# Interface substitutions in a nanobody against a UPF0235 protein

## The starting design

The starting design is a 121-residue nanobody (VHH) that sits mainly against the β-strands of UPF0235 protein ENS08_13500, from Chloroflexota. None of these binders has been made or assayed; all structures and binding effects are predictions.

Target sequence: MAKKEHRFVGGEGGAALAVRITPRARANEIVEVMDNGVVRIRLTASEKGDLNRALIEFLADVLGAPVDRLDIVAGETGREKLVSILDVDAAVVQQRLLNRMSG

Starting binder sequence: QVQLQESGGGLVQAGGSLRLSCTYSGQISSADSIGWFRQAPGKERETVATIARGILITQYADAVKGRFTISRDNAKDTVYLEMNSLKPEDTAVYYCASLRVVGGREVVDNWGQGTQVTVSS

Predicted complex (target, then binder):
């Protein structure tokens, strides 16, 4: 018998991002939003620094959202991470990422 | 809606190996994952392993680390579970499932039908 799902509150929007990070970069930047939706990001932080906090702060700035709406769901210790963003339309997230891309 | 179909289950001797396959269809984003779960008789369904679709993140239950490997072939919309060094306690119905990120966690969105794995001593 499958374990019952915990409550999911419908109606509130949110988005999830798969990100790939290049640490120790010269600047924080969105390098690419790939065709499959993966977001390539450069961060000045190192892997020995607080890479997760640096990522969350950068994305919060890009999206114009408070940091407490973002969470790292998977990939806590690596350069590839799944990020949850509460109370945001996925289309808005995509547009903001594309507008911020270097190039 | 994502649809999932498992295959590859069967009867195997302890110490043996099996490979399960999960073919899926429907809309899955790069931030979604596919997971294998199992349910032994009289027990709750438990997570075995998950793999993200767009990036290389895998997660394993402690009981299967070092023995099971999850992998994917995105060109075929297929996820595999390679099970080695099988033990009688691995006997269960194995389910493939799609997972979506909601509110800071991964939750199951859709289940497959399940495939029986029986490990004899």
């Amino acid at each position: 018998m499958a374990k019952k799902e915990h409550r999911f509150v419908g109606g509130e929007g949110g988005a999830a991002l798969a990100v790939r990070i290049t640490p120790r970069a010269r600047a924080n930047e969105i390098v690419e939003v790939m065709d499959n939706g993966v977001v390539r990001i450069r961060l000045t932080a190192s892997e020995k620094g607080d890479l997760n906090r640096a990522l969350i702060e950068f994305l919060a700035d890009v999206l114009g959202a408070p940091v407490d709406r973002l969470d790292i769901v998977a990939g806590e210790t690596g350069r590839e991470k799944l990020v949850s963003i509460l109370d945001v339309d996925a289309a808005v997230v995509q547009q903001r990422l594309l507008n911020r891309m270097s190039g | 809606q994502v649809q999932l179909q498992e295959s590859g289950g069967g009867l195997v001797q302890a110490g043996g190996s099996l490979r399960l396959s999960c073919t899926y269809s429907g809309q899955i984003s790069s931030a979604d994952s596919i997971g294998w779960f199992r349910q032994a008789p009289g027990k709750e369904r438990e997570t075995v392993a998950t793999i993200a679709r767009g990036i290389l993140i895998t997660q394993y239950a402690d009981a299967v680390k070092g023995r099971f490997t999850i992998s994917r072939d995105n060109a075929k919309d297929t996820v595999y579970l390679e099970m080695n060094s099988l033990k009688p306690e691995d006997t269960a119905v194995y389910y493939c499932a799609s997972l979506r990120v909601v509110g800071g966690r991964e939750v199951v969105d859709n289940w497959g039908q399940g495939t029986q794995v029986t490990v004899s001593s």

Residues are numbered sequentially along each chain, not by an antibody scheme.

All three binding loops (CDRs) take part. In CDR1, Ser30 hydrogen-bonds to the backbone of target Asn36, and Ala31 rests against target Ala16 and Leu17. In CDR2, Ile55 lies among target Ala18, Val38, Glu80, Lys81 and Leu82, the Leu56 backbone hydrogen-bonds to target Glu80, and Ile57 covers target Ala74, Gly75, Glu80 and Lys81. In CDR3, Val101 meets target Ala16, Val73 and Ser84, and the Gly104 backbone hydrogen-bonds to that same serine.

Each candidate is built from, and compared with, the incumbent, meaning the best design so far.

## Methionine in place of Ala31

According to the prediction, methionine in place of Ala31 makes the binder far worse at holding the target. The alanine methyl group fits against target Ala16 and Leu17, whereas the candidate has no reliable docked arrangement. The longer side chain probably lacks room against this strand. The starting design remains the incumbent.

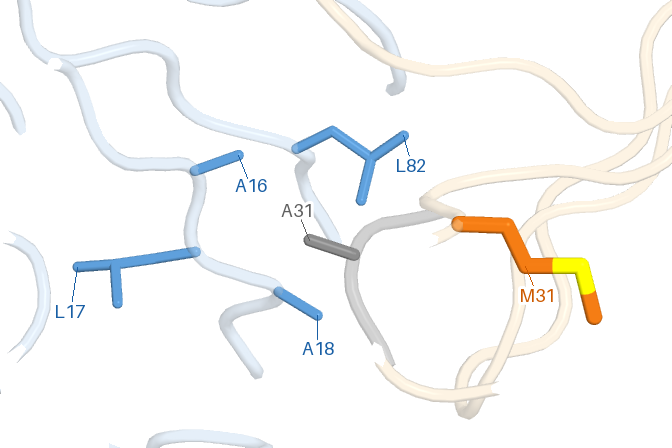
Methionine (orange) in place of Ala31 (gray), overlaid on the earlier pose, with target Ala16, Leu17, Ala18 and Leu82 in blue. Only one of the repeated predictions is pictured each time, with dashes for its possible hydrogen bonds; the text goes by what most predictions agree on, which may be fewer bonds.

## Glycine in place of Ser33, serine in place of Ile55, alanine in place of Gly104

With these three substitutions, predicted binding goes down sharply. In the incumbent, Ser33 only grazes target Leu82, Ile55 fills the patch around target Ala18, Val38 and Leu82, and Gly104 bonds to target Ser84. The candidate cannot be placed with confidence. Trading a well-packed isoleucine for a small polar residue is a plausible cause, although it is not isolated. None of the three is kept.

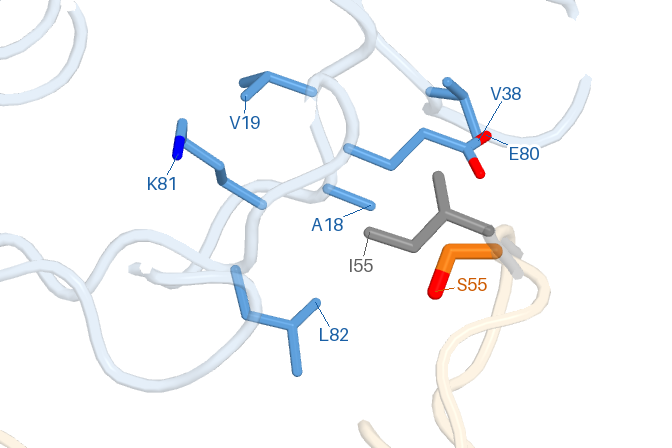
Serine in place of Ile55, overlaid on the earlier pose near target Ala18, Val38, Glu80 and Leu82.

## Glutamate in place of Ile55

The variant with glutamate in place of Ile55 is predicted to lose much of its affinity. The broad contact of this CDR2 isoleucine gives way to an unresolved binding mode. A carboxylate would sit among the hydrocarbon side chains of target Ala18, Val38 and Leu82, near the like charge of Glu80, so both burial and repulsion may count against it. Ile55 stays.

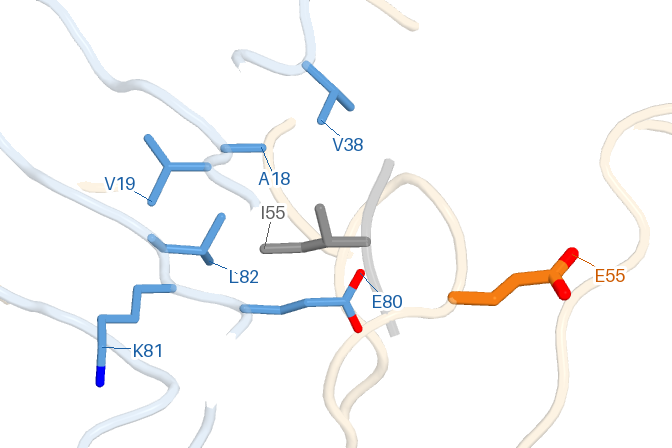
Glutamate in place of Ile55, overlaid on the earlier pose near target Ala18, Val38, Glu80 and Lys81.

## Alanine in place of Ser30, arginine in place of Gly103 and Glu106

Computed affinity following these three substitutions turns out much higher. In CDR1, Ala30 gives up the serine's hydrogen bond to target Asn36 and settles against target Gly37 and Val38. In CDR3, marginal contacts become substantial: Arg103 lies on target Leu86, and Arg106 on target Val73 and Leu82.

These partners are nonpolar, which suggests that the arginines contribute through the hydrocarbon portion of their long side chains. The share due to each substitution is unknown, and all three pass into the new incumbent.

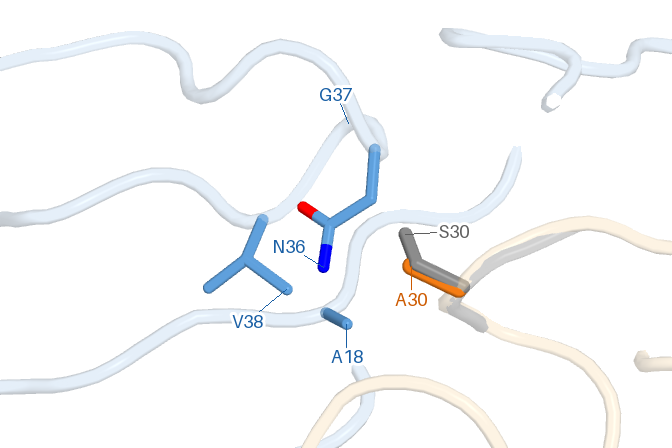
Alanine in place of Ser30, with the earlier binder overlaid on the new pose near target Asn36, Gly37 and Val38.

## Isoleucine in place of Arg53, leucine in place of Ile55, valine in place of Ile57

The modelled complex with this CDR2 variant holds together far less tightly than that of the incumbent. Beforehand, Arg53 only brushes target Glu5, while both isoleucines press against the strand carrying target Glu80 and Lys81. Afterwards, no dependable pose emerges. Leucine matches isoleucine in size but branches differently, so shape may matter at position 55, though the other changes could also be responsible. The candidate is dropped.

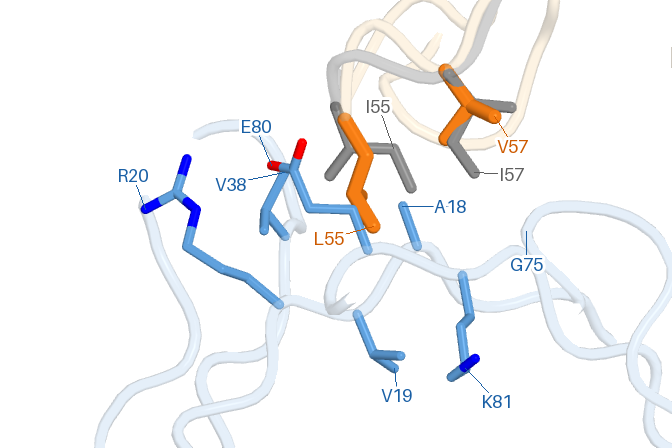
Leucine in place of Ile55 and valine in place of Ile57, overlaid on the earlier pose near target Ala18, Val38, Gly75 and Glu80.

## Leucine in place of Ser33, glycine in place of Leu56, valine in place of Gly104

According to the prediction, these substitutions make the binder much worse at holding the target. Leu33 makes fuller contact with target Leu82, Val104 meets target Asp71 and Val73, and binder Arg103 and Arg106 gain hydrogen bonds to target Ser84 and Val73, respectively. However, position 56 loses its backbone bond to target Glu80, and both position 104 and Val101 let go of target Ser84. The losses seem to outweigh the gains, perhaps because glycine also loosens CDR2. The incumbent stands.

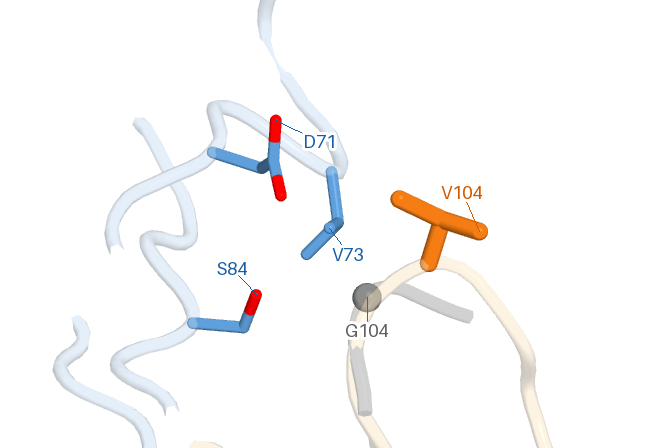
Valine in place of Gly104, with target Asp71, Val73 and Ser84.

## Tryptophan in place of Ser29

The variant with tryptophan in place of Ser29 suffers a large loss of predicted affinity. In the incumbent this CDR1 serine lies against Val9, in a loop near the target's N-terminus. The candidate finds no convincing position on the target, possibly because the indole ring is too bulky for that space. Ser29 is retained.

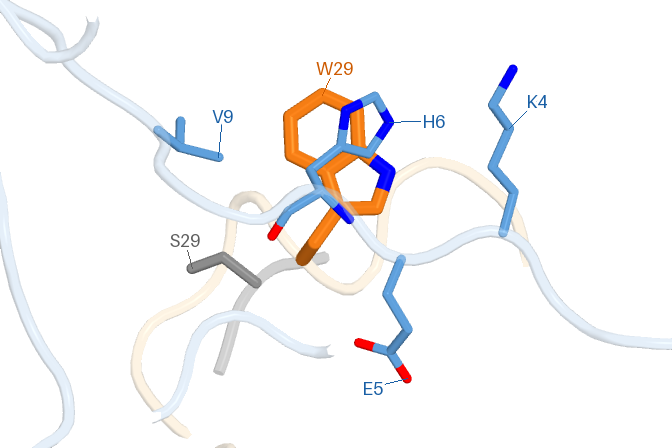
Tryptophan in place of Ser29, overlaid on the earlier pose near target Lys4, Glu5, His6 and Val9.

## Isoleucine in place of Ala31

Expected affinity with isoleucine in place of Ala31 turns out far lower. The alanine's fit against target Ala16 and Leu17 is again replaced by an uncertain pose. A branched side chain fares poorly just as flexible methionine does, which points to size as the limit. Ala31 stays.

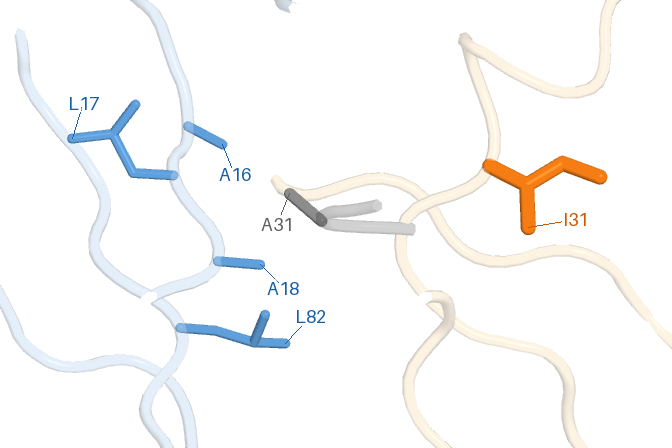
Isoleucine in place of Ala31, overlaid on the earlier pose near target Ala16, Leu17, Ala18 and Leu82.

## Histidine in place of Ile28

The complex with histidine in place of Ile28 is predicted to be less tight than the incumbent's. This CDR1 isoleucine makes only a glancing contact with target His6, and the histidine has no persistent partner. So small a change in contacts does not explain the decline. The substitution is not kept.

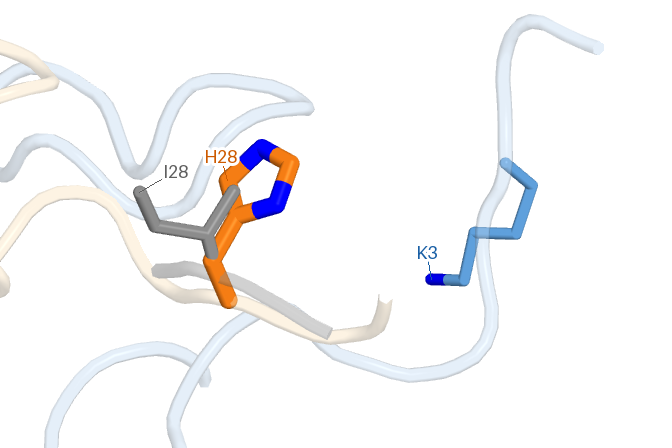
Histidine in place of Ile28, with target Lys3.

## Valine in place of Ile55, isoleucine in place of Leu56, phenylalanine in place of Ile57

According to the prediction, this set makes the binder far worse at holding the target. Of the isoleucine's former partners, Val55 keeps only target Ala18. Position 56 loses its backbone bond to target Glu80, and Phe57 meets target Ala74 and Gly75 but leaves Glu80 and Lys81. These residues stay hydrophobic yet disengage from that strand, suggesting that CDR2 needs a particular shape as well as nonpolar character. All three substitutions are discarded.

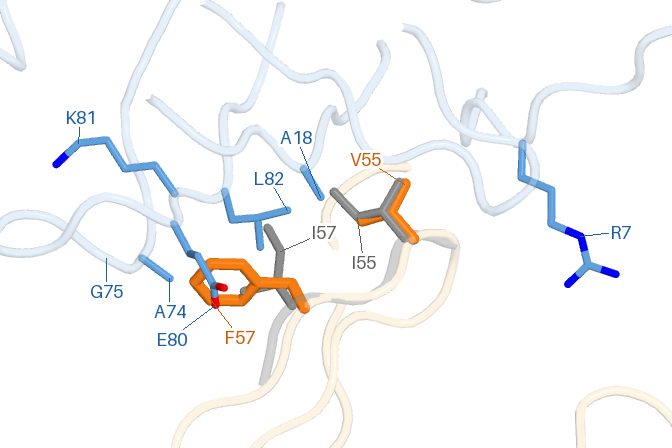
Valine in place of Ile55 and phenylalanine in place of Ile57, with the earlier binder overlaid on the new pose near target Ala18, Ala74, Gly75 and Glu80.

## Valine in place of Ile57

With valine in place of Ile57, predicted binding goes up. The shorter side chain keeps target Ala74 and Glu80 and exchanges Lys81 for Gly75, while binder Ala52 gains contact with target Leu82. Removing one carbon may let CDR2 seat more closely. The result also suggests that the earlier decline involving this valine arose from its companions at positions 53 and 55, or from the combination. This candidate becomes the incumbent.

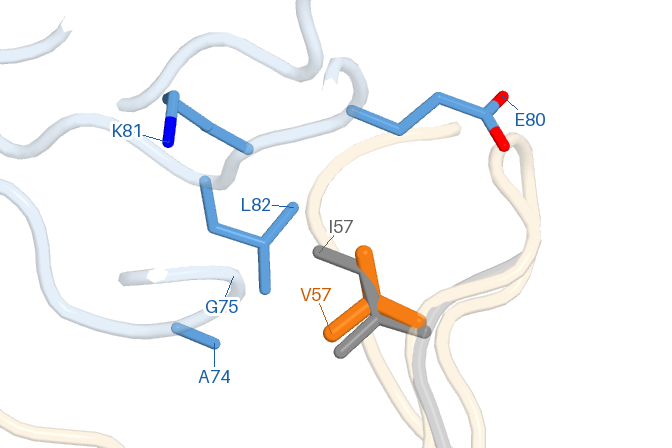
Valine in place of Ile57, with target Ala74, Gly75, Glu80, Lys81 and Leu82.

## Methionine in place of Val57

The variant with methionine in place of Val57 loses a great deal of modelled affinity. Methionine retains target Ala74 and Gly75 but trades Glu80 for Lys81. Binder Ala52 parts from target Leu82, although Ser29 picks up target Val9. A longer side chain plausibly props CDR2 away from the surface. Val57 is retained.

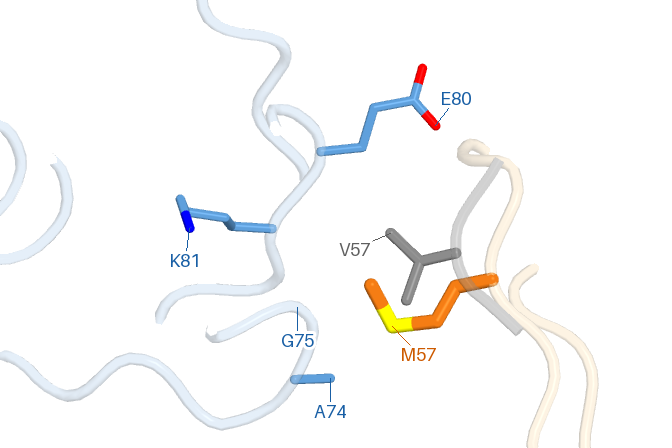
Methionine in place of Val57, with target Ala74, Gly75, Glu80 and Lys81.

## Isoleucine in place of Ala31, lysine in place of Arg100, leucine in place of Gly104

Predicted affinity following these substitutions turns out much lower. In the incumbent, Ala31 abuts target Ala16 and Leu17, Arg100 skims target Gly10, and Gly104 bonds to target Ser84. The candidate yields no trustworthy pose. Isoleucine at position 31 is damaging alone and may be sufficient explanation, so little can be inferred about the other two. The incumbent is unchanged.

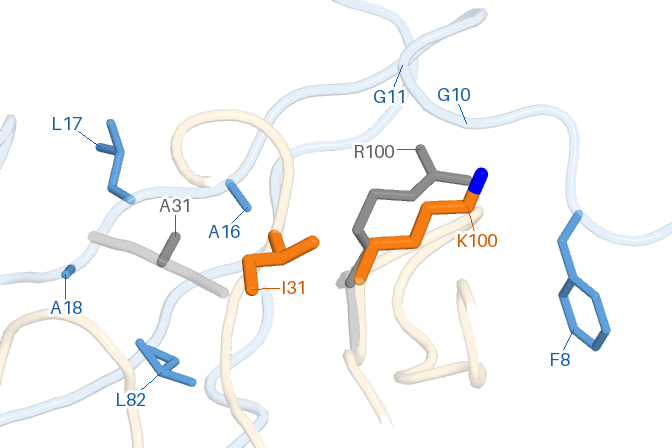
Isoleucine in place of Ala31 and lysine in place of Arg100, overlaid on the earlier pose near target Gly10, Ala16 and Leu17.

## Leucine in place of Ala31

The computed complex with leucine in place of Ala31 is far less tight than the incumbent's. The binder shifts, and residue 31 leaves target Ala16 and Leu17 to touch Leu98 and form a backbone hydrogen bond with Gln94. Binder Ala30, Ala52 and Val101 lose target Gly37, Leu82 and Ser84, respectively. As with methionine and isoleucine, the original site appears too cramped, and alanine stays.

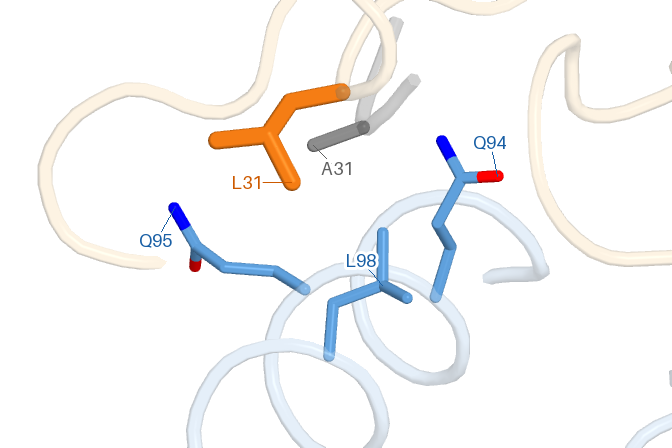
Leucine in place of Ala31, with the earlier binder overlaid on the new pose near target Gln94, Gln95 and Leu98.

## Serine in place of Gly104

According to the prediction, serine in place of Gly104 makes the binder about as good as before at holding the target. Serine still hydrogen-bonds to target Ser84 and adds contact with Asp71, but the pose moves and binder Val101 separates from target Ser84. Gain and loss may roughly cancel. The incumbent keeps its glycine.

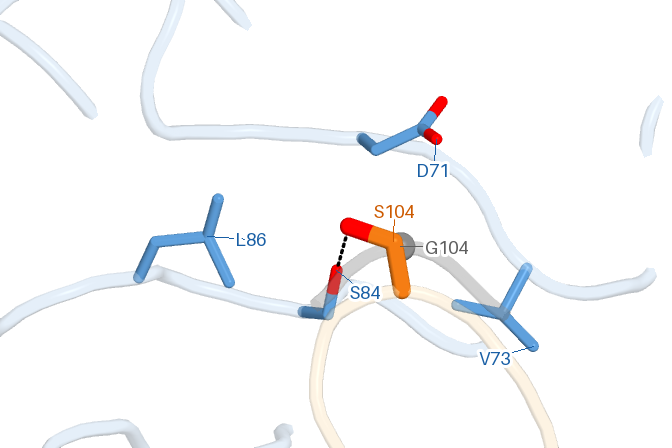
Serine in place of Gly104, with target Asp71, Val73, Ser84 and Leu86.

## Arginine in place of Gly104

With arginine in place of Gly104, predicted binding goes up. The glycine's backbone bond to target Ser84 gives way to a salt bridge with target Asp71, a hydrogen bond to the backbone of target Asp68, and contact with target Leu86. Serine also reaches Asp71 without a net benefit, so arginine's positive charge and length probably make the difference. The substitution is carried forward.

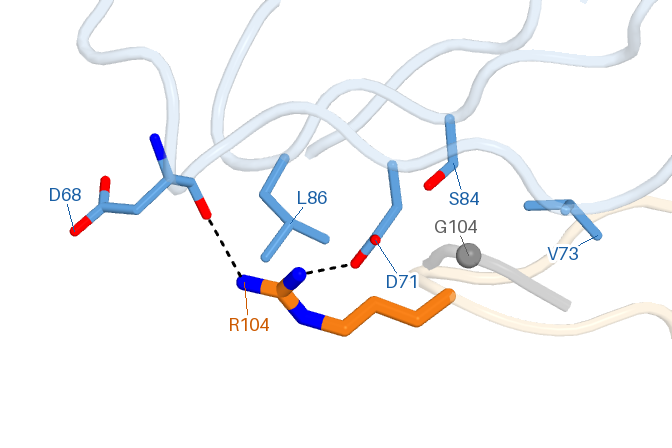
Arginine in place of Gly104, with target Asp68, Asp71, Ser84 and Leu86.

## The final design

The best design overall has alanine in place of Ser30, valine in place of Ile57, and arginine in place of Gly103, Gly104 and Glu106. It is predicted to bind far better than the starting design, and its interface is modelled with confidence.

Final binder sequence: QVQLQESGGGLVQAGGSLRLSCTYSGQISAADSIGWFRQAPGKERETVATIARGILVTQYADAVKGRFTISRDNAKDTVYLEMNSLKPEDTAVYYCASLRVVRRRRVVDNWGQGTQVTVSS

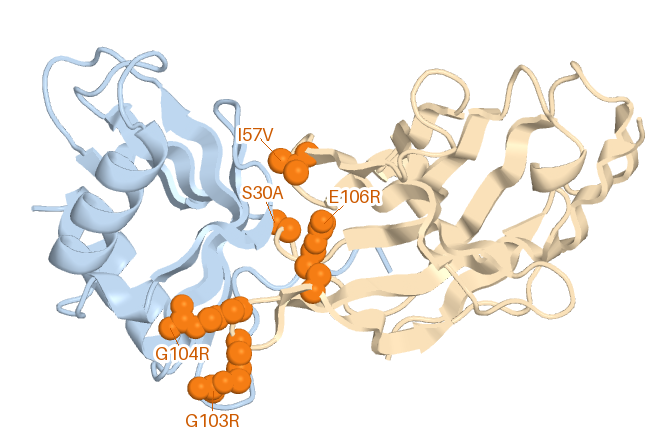
The whole final complex, with the target pale blue, the binder pale orange and the side chains that differ from the start as orange spheres.

## What this target wants from a binder

The predictions favor a close, largely nonpolar fit against the target's strands. In CDR1, that means small residues: alanine at position 31 against target Ala16 and Leu17, with Ser29 and Ala30 beside it. In CDR2, they favor isoleucine at 55 on the patch formed by target Ala18, Val38 and Leu82, a Leu56 backbone bonded to target Glu80, and a compact valine at 57.

In CDR3, the favored design keeps Val101 against target Ala16, Val73 and Ser84 and has room for long side chains. Arginine at 104 pairs with target Asp71, while arginines at 103 and 106, supported only as part of a group, cover target Leu86 and Val73.

The predictions argue against bulk at positions 29 and 31, histidine at 28, negative charge at 55, a long side chain at 57, and combinations that draw CDR2 away from target Glu80.